# Shaping a minibinder around a tryptophan on a polysaccharide deacetylase

A tryptophan stood out at this site, on a short helix flanked by prolines near the start of the chain. It belonged to our target, a polysaccharide deacetylase family protein from Bacteroidota. Every structure and binding effect described here was computed, and none was measured.

The target sequence: MYLVRTPAPVSWLYPKLLWHGDRDRKVVYLTFDDGPVPEATPWVLDRLASHGAQATFFCVGSNADAYPELVERIRAEGHGIGGHTWDHRNGRKEQDRAYFRSVISCQNALATHLFRPPYGRLNRHQMHLLSRRYCIVMWDVLSGDFDARCSPDRCARNVLFHARNGSIVVFHDSVKAWPRLREALPRVLTDLQEQGYSFEALPGSTTDLPDSFQASMPPTRS

The starting minibinder, 63 residues long: MDFVFLGNLERFLIAFEYFKKNYNEGDDDYKVLKEILKENFDYFEKNGKISKEIKEEFKKFFK

The two are predicted to dock like this:
Amino acid sequence: MYLVRTPAPVSWLYPKLLWHGDRDRKVVYLTFDDGPVPEATPWVLDRLASHGAQATFFCVGSNADAYPELVERIRAEGHGIGGHTWDHRNGRKEQDRAYFRSVISCQNALATHLFRPPYGRLNRHQMHLLSRRYCIVMWDVLSGDFDARCSPDRCARNVLFHARNGSIVVFHDSVKAWPRLREALPRVLTDLQEQGYSFEALPGSTTDLPDSFQASMPPTRS
Amino acid sequence: MDFVFLGNLERFLIAFEYFKKNYNEGDDDYKVLKEILKENFDYFEKNGKISKEIKEEFKKFFK
């Protein structure tokens, strides 16, 4: 089972991870994991372009290697690129050395400091070492497009009901998610835009993120 | 997620107090937050960083 919305205390417990953007800006950061693939990624790019929207793609290294023209298109159309390991490894199930090689080869091939761990899973050692070199991007809202038990309408509603200023939202530009993605994404783009949201790519460097980009904690007193 | 709250006991205590005040068993995210808090508590307890009073409070609250 997964949570559609990441609870605020989680971001306080793990401040080295990026959970959301600036809560004072009416921006949603759409993100797409597991691509690029010809079955989904070109269509996502077309939908984004038709709304004047930009997003961030967390690419699997082997897919990027297989479809370099799609990676070039993502860049040319002004989107962000992050890595998602070379072969979609689960950090909790791998020896650290093999995991780091998979992460680093993907990050170097894509020339990016943005990283999202597959399944959102890291051990403590991995988180410590990787956060010194990469911006580890988590999320605020999961669409659920990867879940075959989730209707396309439910995927759209998951995003529309929970997205707010600065939300990082997860979709998947993958064959598995395609049946839900193709119906949910157009509705999400239209309805959030009508509410006054803009859609931006995540900043490309951890050294350029302002302290206030995610700094949101309740006061310790009063 | 395997999250560890190293060297930041204050953030754990703030998160625990917030959880006690704002969440109950009927909330969708109660179970996940409880699990995350227990994981951090176990880490700090194992490393001797939690006072006896907080240990007792945490164990009593999550009995």

That tryptophan was target W12. From the binder's first helix, Y18 lay against it and target P9, while R11 hydrogen-bonded to its backbone. In a binder loop, D29 formed a salt bridge with target R5, and from the second helix N40 hydrogen-bonded to target Y14.

A script made each design by placing substitutions in the running best, initially the starting binder. Substitutions always refer to the binder, and target residues are marked as such.

## 1. D2E, Y18W, L33A

We began with D2E, Y18W and L33A, and the design ranked worse. D2 had paired with target R92, Y18 had met target P9 and W12, and L33 had rested on target P7. The variant could not be placed reliably, so we could not tell whether the longer acid, the larger ring or the trimmed leucine was responsible.

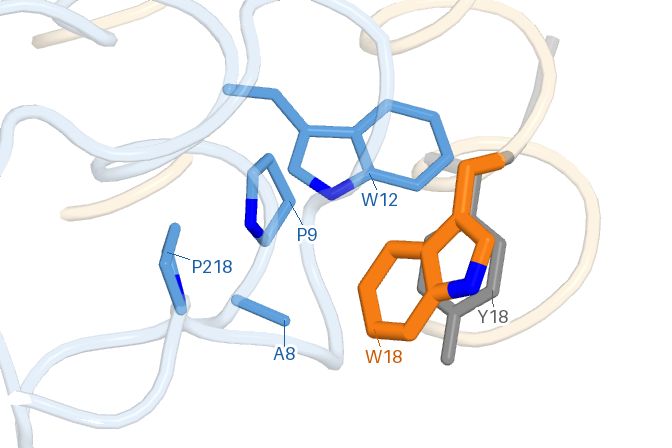
Y18W is shown near target P9, W12 and P218, with the old side chain gray, the new one orange and target residues blue. Here and below, any dashes link polar atoms that lie close in one sampled model; some don't hold up in repeat predictions, and the text doesn't count them.

## 2. E10D, Y18E, Y23H

Together, E10D, Y18E and Y23H were predicted to weaken binding. E10 had lacked a regular partner, and loop residue Y23 had only grazed target P7 and P9. No dependable pose emerged, but a charged glutamate would plausibly suit target P9 and W12 less well than the ring of Y18 had.

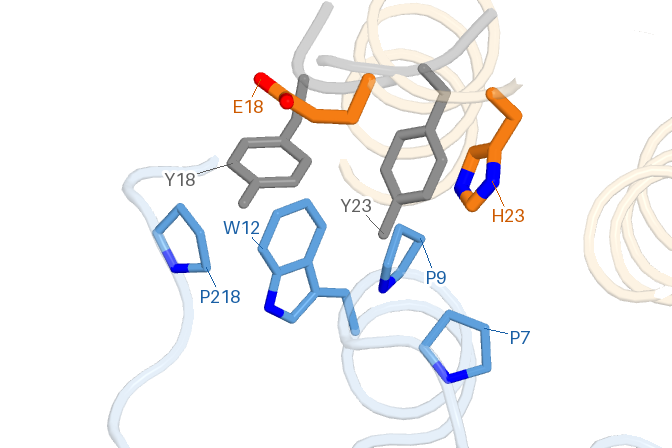
Y18E and Y23H appear beside target P7, P9, W12 and P218.

## 3. D2Y, Y18I, D29L

For D2Y, Y18I and D29L, the predicted effect was negative. The two aspartates had formed salt bridges with target R92 and R5, which neutral replacements could not do, and position 18 lost its ring. Any of these might have mattered, since the new arrangement remained uncertain.

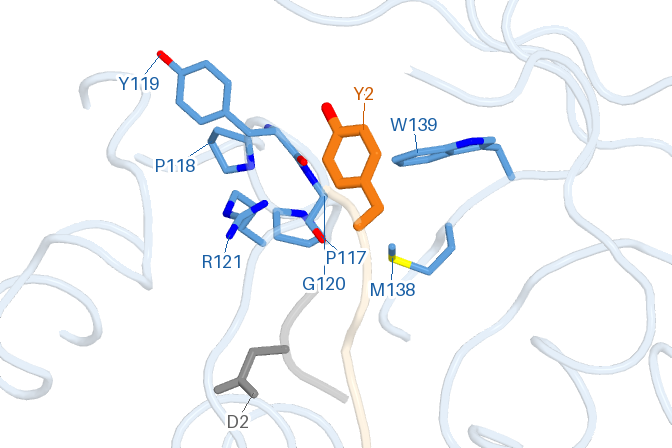
D2Y is laid onto the earlier pose, near target Y119, R121, M138 and W139.

## 4. V4Y, R11I, I36A

The design with V4Y, R11I and I36A ranked worse. V4 had touched target R124, and I36 target Y14. An isoleucine side chain could not supply R11's hydrogen bond to the target W12 backbone, which offered one possible reason, though there was no trustworthy pose to check it against.

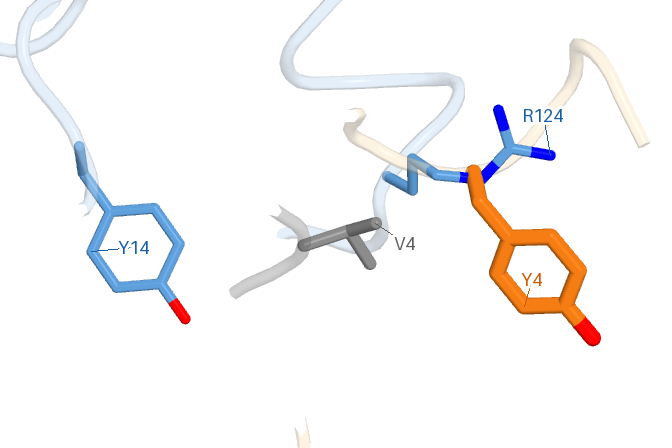
V4Y is overlaid on the earlier pose, with target Y14 and R124.

## 5. F3H, I14M, L33Q

F3H, I14M and L33Q were predicted to destabilize the complex. F3 had nestled against target Y14, L17 and W19, and L33 against target P7, while I14 had no lasting contact. Two hydrophobic side chains became more polar, but with the binder's placement unresolved, the cause stayed open.

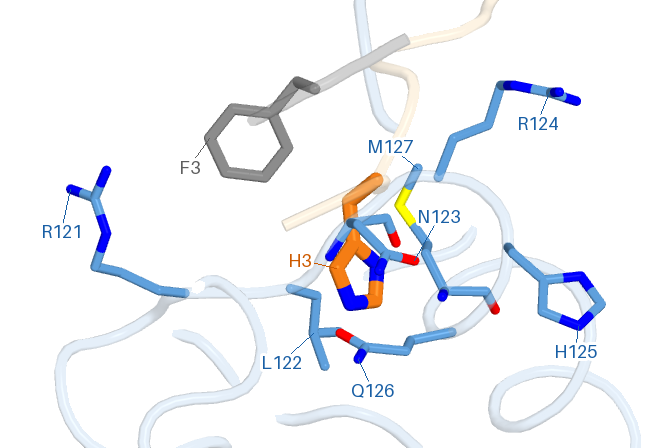
F3H is superimposed on the earlier pose, beside target R121 through M127.

## 6. F3A, G7D, Y43E

With F3A, G7D and Y43E, the design ranked better and became the running best. The binder shifted on the target. Position 3 gave up its packing and its backbone hydrogen bond to target Y14, position 7 stayed free, and R11 lost its hydrogen bond.

In exchange, binder I14 reached target W12, and E43 on the second helix settled against target R124. An acid near an arginine made chemical sense, although the gain could not be assigned to one substitution.

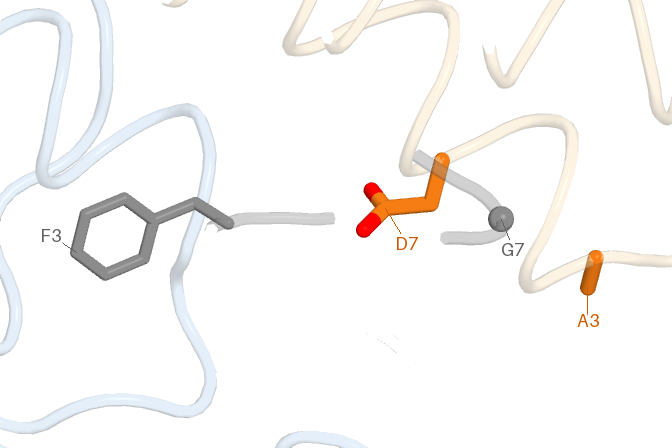
F3A and G7D are shown with the old binder laid onto the new pose and no target residue close enough to draw.

## 7. I14Y, K31E

I14Y and K31E were predicted to strengthen binding, and both were carried forward. On the first helix, I14 had contacted target W12, P218 and R221, and the tyrosine kept the first two. Its flat ring may have fitted tryptophan and proline better than a branched chain did. Position 31 had no regular partner either way, though its charge reversal could have contributed.

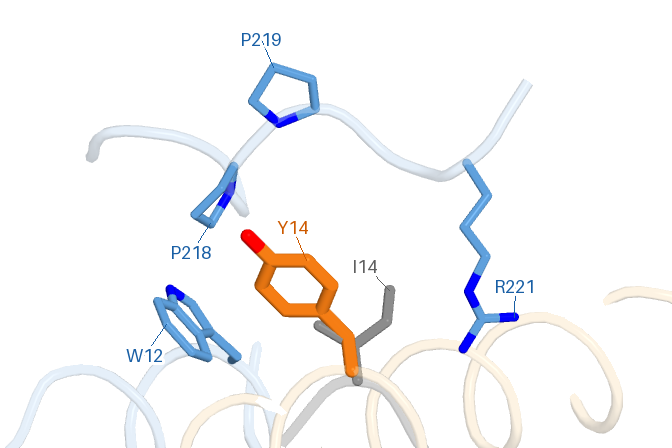
I14Y is drawn among target W12, P218, P219 and R221.

## 8. E39D, N40T

The pair E39D and N40T ranked far worse. Either acid at position 39 merely brushed target R92. N40, however, had hydrogen-bonded to target Y14, whereas threonine only skimmed target L13, Y14 and R124, perhaps because its polar group had less reach. Binder D29 also lost its salt bridge with target R5.

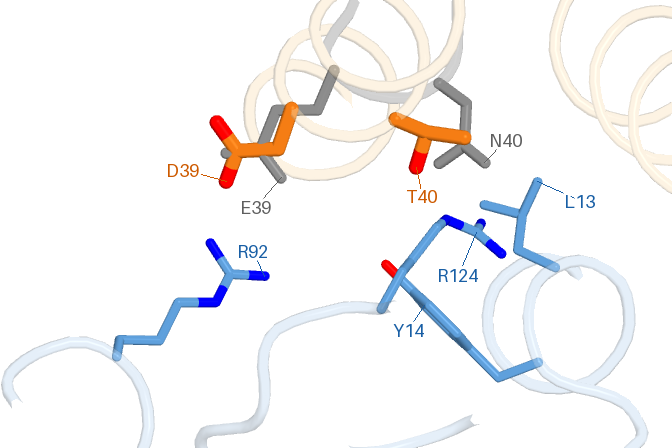
N40T and E39D appear with target L13, Y14, R92 and R124.

## 9. V4Y, I36A, E39D

V4Y, I36A and E39D left predicted binding about the same, so the running best stood. Yet look at what changed. Y4 found target K16, and D39 hydrogen-bonded to target Y14 and formed a salt bridge with target R124. Position 36 remained in marginal contact, while binder L37 and N40 closed onto target L13. These added contacts did not explain the flat result.

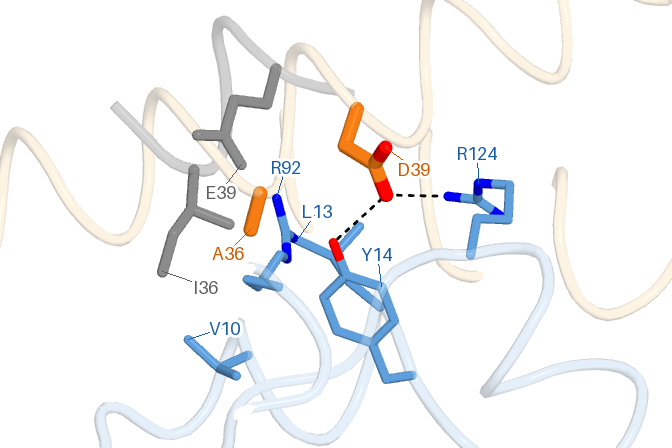
E39D and I36A are shown near target V10, L13, Y14, R92 and R124.

## 10. N8L, I36A, E39D

The predicted effect of N8L, I36A and E39D was positive, giving a new running best. Where N8 had lacked a partner, leucine laid a hydrophobic side chain on target P15. D39 again engaged target Y14 and R124, possibly helped by the room alanine left a helical turn away. Binder L37 met target L13, and R11 lay against target W12 and regained its hydrogen bond to that backbone.

The contrast with design 9 suggested a role for L8, but the two also differed at position 4.

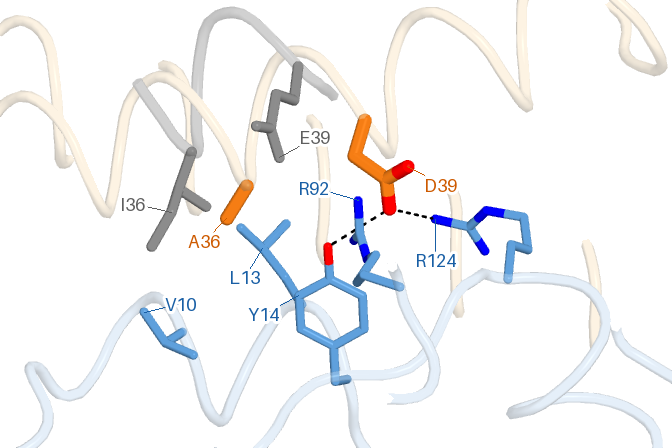
Target V10, L13, Y14, R92 and R124 are drawn around E39D and I36A.

## 11. R11K, A36V, E43D

R11K, A36V and E43D were predicted to weaken binding greatly. R11 had spanned target W12, P15 and M217 and donated its hydrogen bond. Lysine, lacking arginine's broad, flat tip, retained only target P15. V36 made just glancing contacts, but D39 lost both polar links, perhaps through crowding by the valine. D43 preserved the salt bridge that E43 had made with target R124.

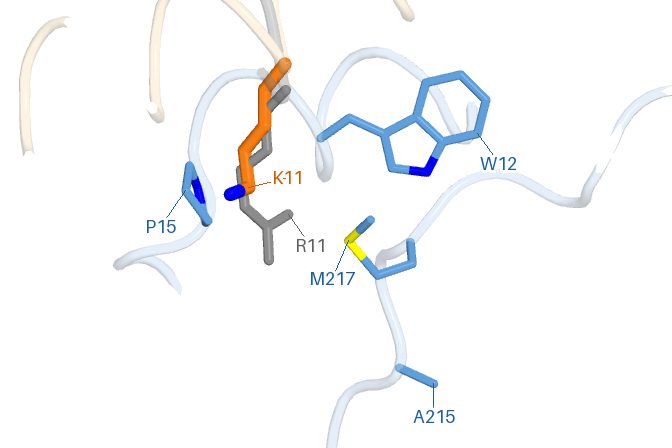
R11K appears beside target W12, P15, A215 and M217.

## 12. D29N, L33F

With D29N and L33F, the design ranked far worse. N29 still touched target L3 and P7, but offered no charge to nearby target R5. L33 had covered target P7 and P9, while the bulkier phenylalanine met only the latter.

Farther along, binder E43 lost its salt bridge with target R124. New links from binder E35 to target R121 and from binder N40 to target R124 apparently did not compensate.

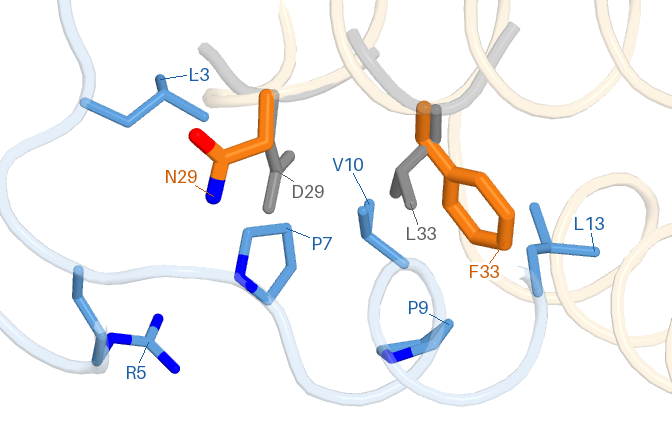
D29N and L33F are shown with target L3, R5, P7 and P9.

## 13. V4Y, L33V, K38I

V4Y, L33V and K38I were predicted to stabilize the complex, and all three entered the running best. V4 had made no lasting contact, whereas tyrosine reached target K16, whose long carbon chain offered a plausible surface for a ring. The smaller V33 kept both target P7 and P9, and position 38 stayed out of contact. Y4 was a tempting explanation, but it had also appeared in design 9 without a net gain.

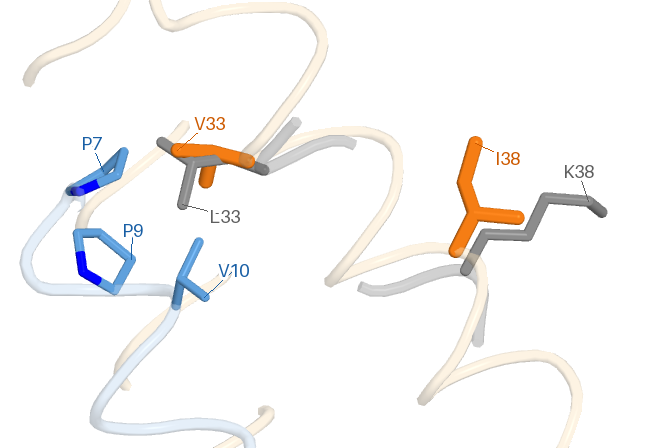
L33V and K38I are drawn with target P7, P9 and V10.

## 14. F12Y, Y18L, D28N

F12Y, Y18L and D28N had a strongly negative predicted effect. F12 had leaned on target L13, Y18 on target P9 and W12, and D28 had scarcely reached target L3. No reliable pose was found. Adding a hydroxyl at a hydrophobic contact and removing the ring beside the tryptophan were both possible costs.

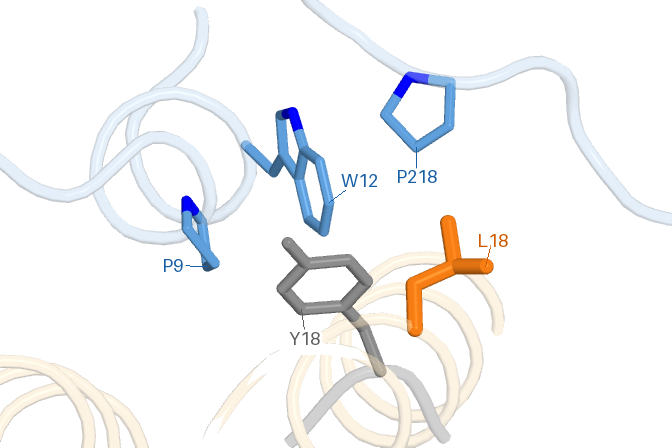
Y18L appears near target P9, W12 and P218.

## 15. L8I, F12P, Y18F

The combination of L8I, F12P and Y18F ranked far worse. The original residues had together covered target P15, L13, P9 and W12, and their replacements could not be located with confidence. Proline, which lacks a backbone amide hydrogen, may have disrupted the first helix, so we could not conclude that Y18 needed its hydroxyl.

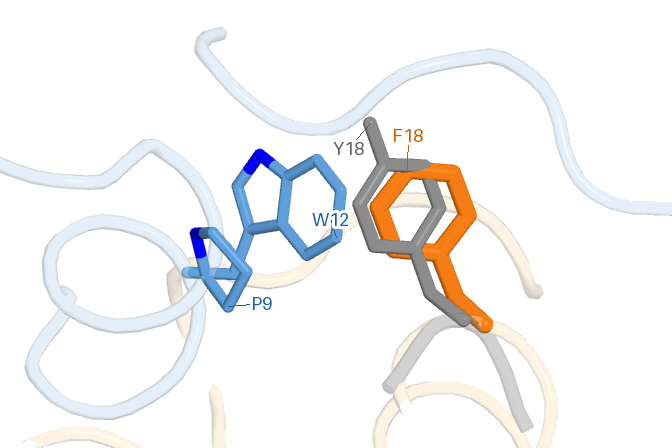
Y18F is laid onto the earlier pose beside target P9 and W12.

## 16. Y4Q, E10F, A36P

Y4Q, E10F and A36P were predicted to weaken binding. Q4 retained little contact with target K16, while F10 gained target T220 and P36 pressed more closely on target L13 and Y14.

Binder D39 traded its hydrogen bond to target Y14 and its salt bridge for a backbone hydrogen bond with target R124. Binder E35 paired with target R92, and V32 replaced D29 against target P7. Proline may have distorted the second helix enough to outweigh the new contacts.

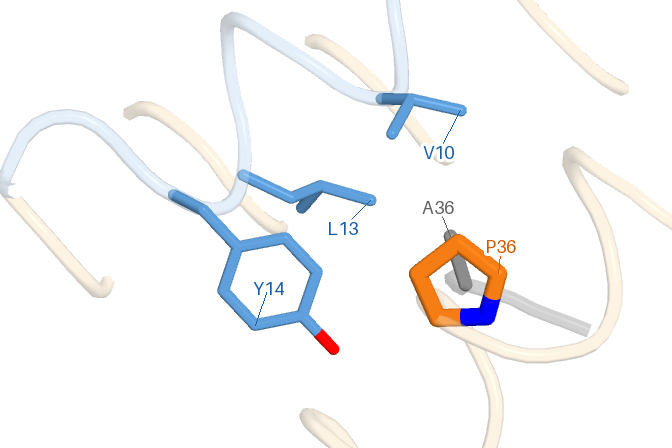
A36P is shown with target V10, L13 and Y14.

## 17. Y4R, R11W, D39T

Y4R, R11W and D39T were predicted to destabilize the complex substantially. Position 4 moved from target K16 to target M217. W11 lay against target W12, M217 and P218 without arginine's hydrogen bond, and binder Y14 lost target T220. Neutral T39 only grazed target Y14 and could not form a salt bridge with target R124. Packing seemed a poor substitute for the polar links.

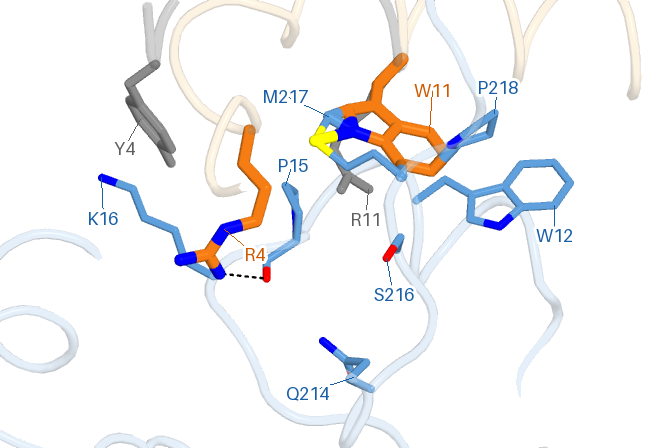
R11W and Y4R appear among target W12, P15, K16, M217 and P218.

## 18. E10F, D39N, N40F

The design carrying E10F, D39N and N40F ranked far worse. F10 picked up target M217 and T220, but N39, similar to aspartate in shape yet uncharged, hardly reached target R124. F40 lay on target L13 and Y14 with no side-chain group for hydrogen bonding. Target Y14 thus lost both polar partners, a likely cost. Binder L8 also left target P15, and R11 no longer rested against target W12.

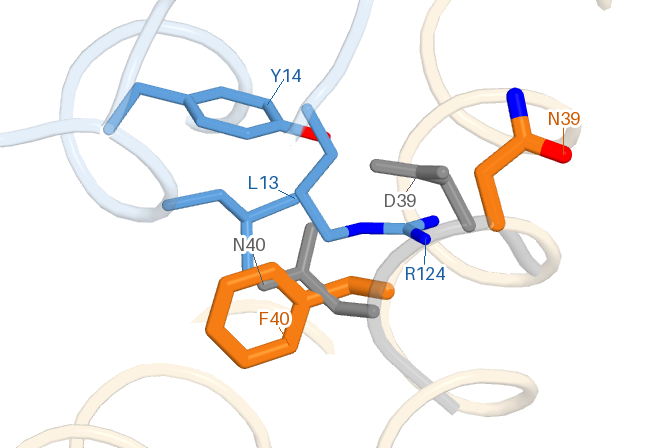
N40F and D39N are drawn beside target L13, Y14 and R124.

## What this target asked of a binder

The overall best was design 13, which ranked far better than the start and had a confidently predicted interface. It carried F3A, V4Y, G7D, N8L, I14Y, K31E, L33V, I36A, K38I, E39D and Y43E.

Its sequence: MDAYFLDLLERFLYAFEYFKKNYNEGDDDYEVVKEALIDNFDEFEKNGKISKEIKEEFKKFFK

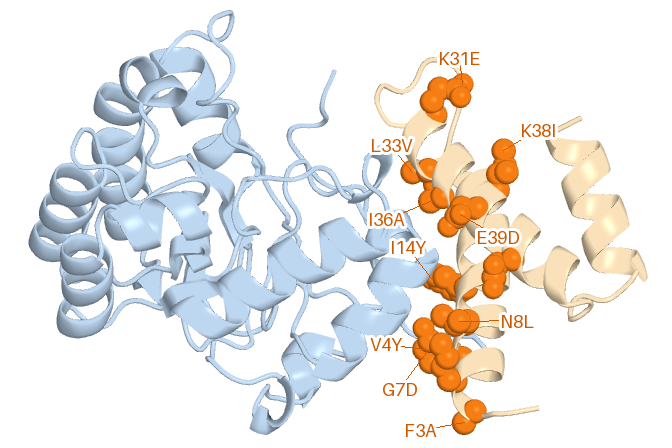
The final complex is shown with the target pale blue, the binder pale orange and side chains that differ from the start as orange spheres.

Because substitutions always came in groups, the preferences at single positions remained inferences. Around the target's short helix, the predictions favored a hydrophobic cover: aromatic binder Y14 and Y18 against target W12, binder F12, A15 and L37 against target L13, and binder L8 on target P15. They favored valine or leucine at binder position 33, spanning target P7 and P9, and accommodated binder Y4 beside target K16.

They also favored specific polar partners: binder R11 for the target W12 backbone, binder D39 and N40 for target Y14, and acids at binder positions 39 and 43 for target R124 and at 29 for target R5. D39 made its paired links only with a small alanine at position 36.

The changes to avoid, by these predictions, were proline within either helix, replacement of Y18, and loss of those hydrogen bonds and charges, even when a larger hydrophobic side chain offered new packing in return.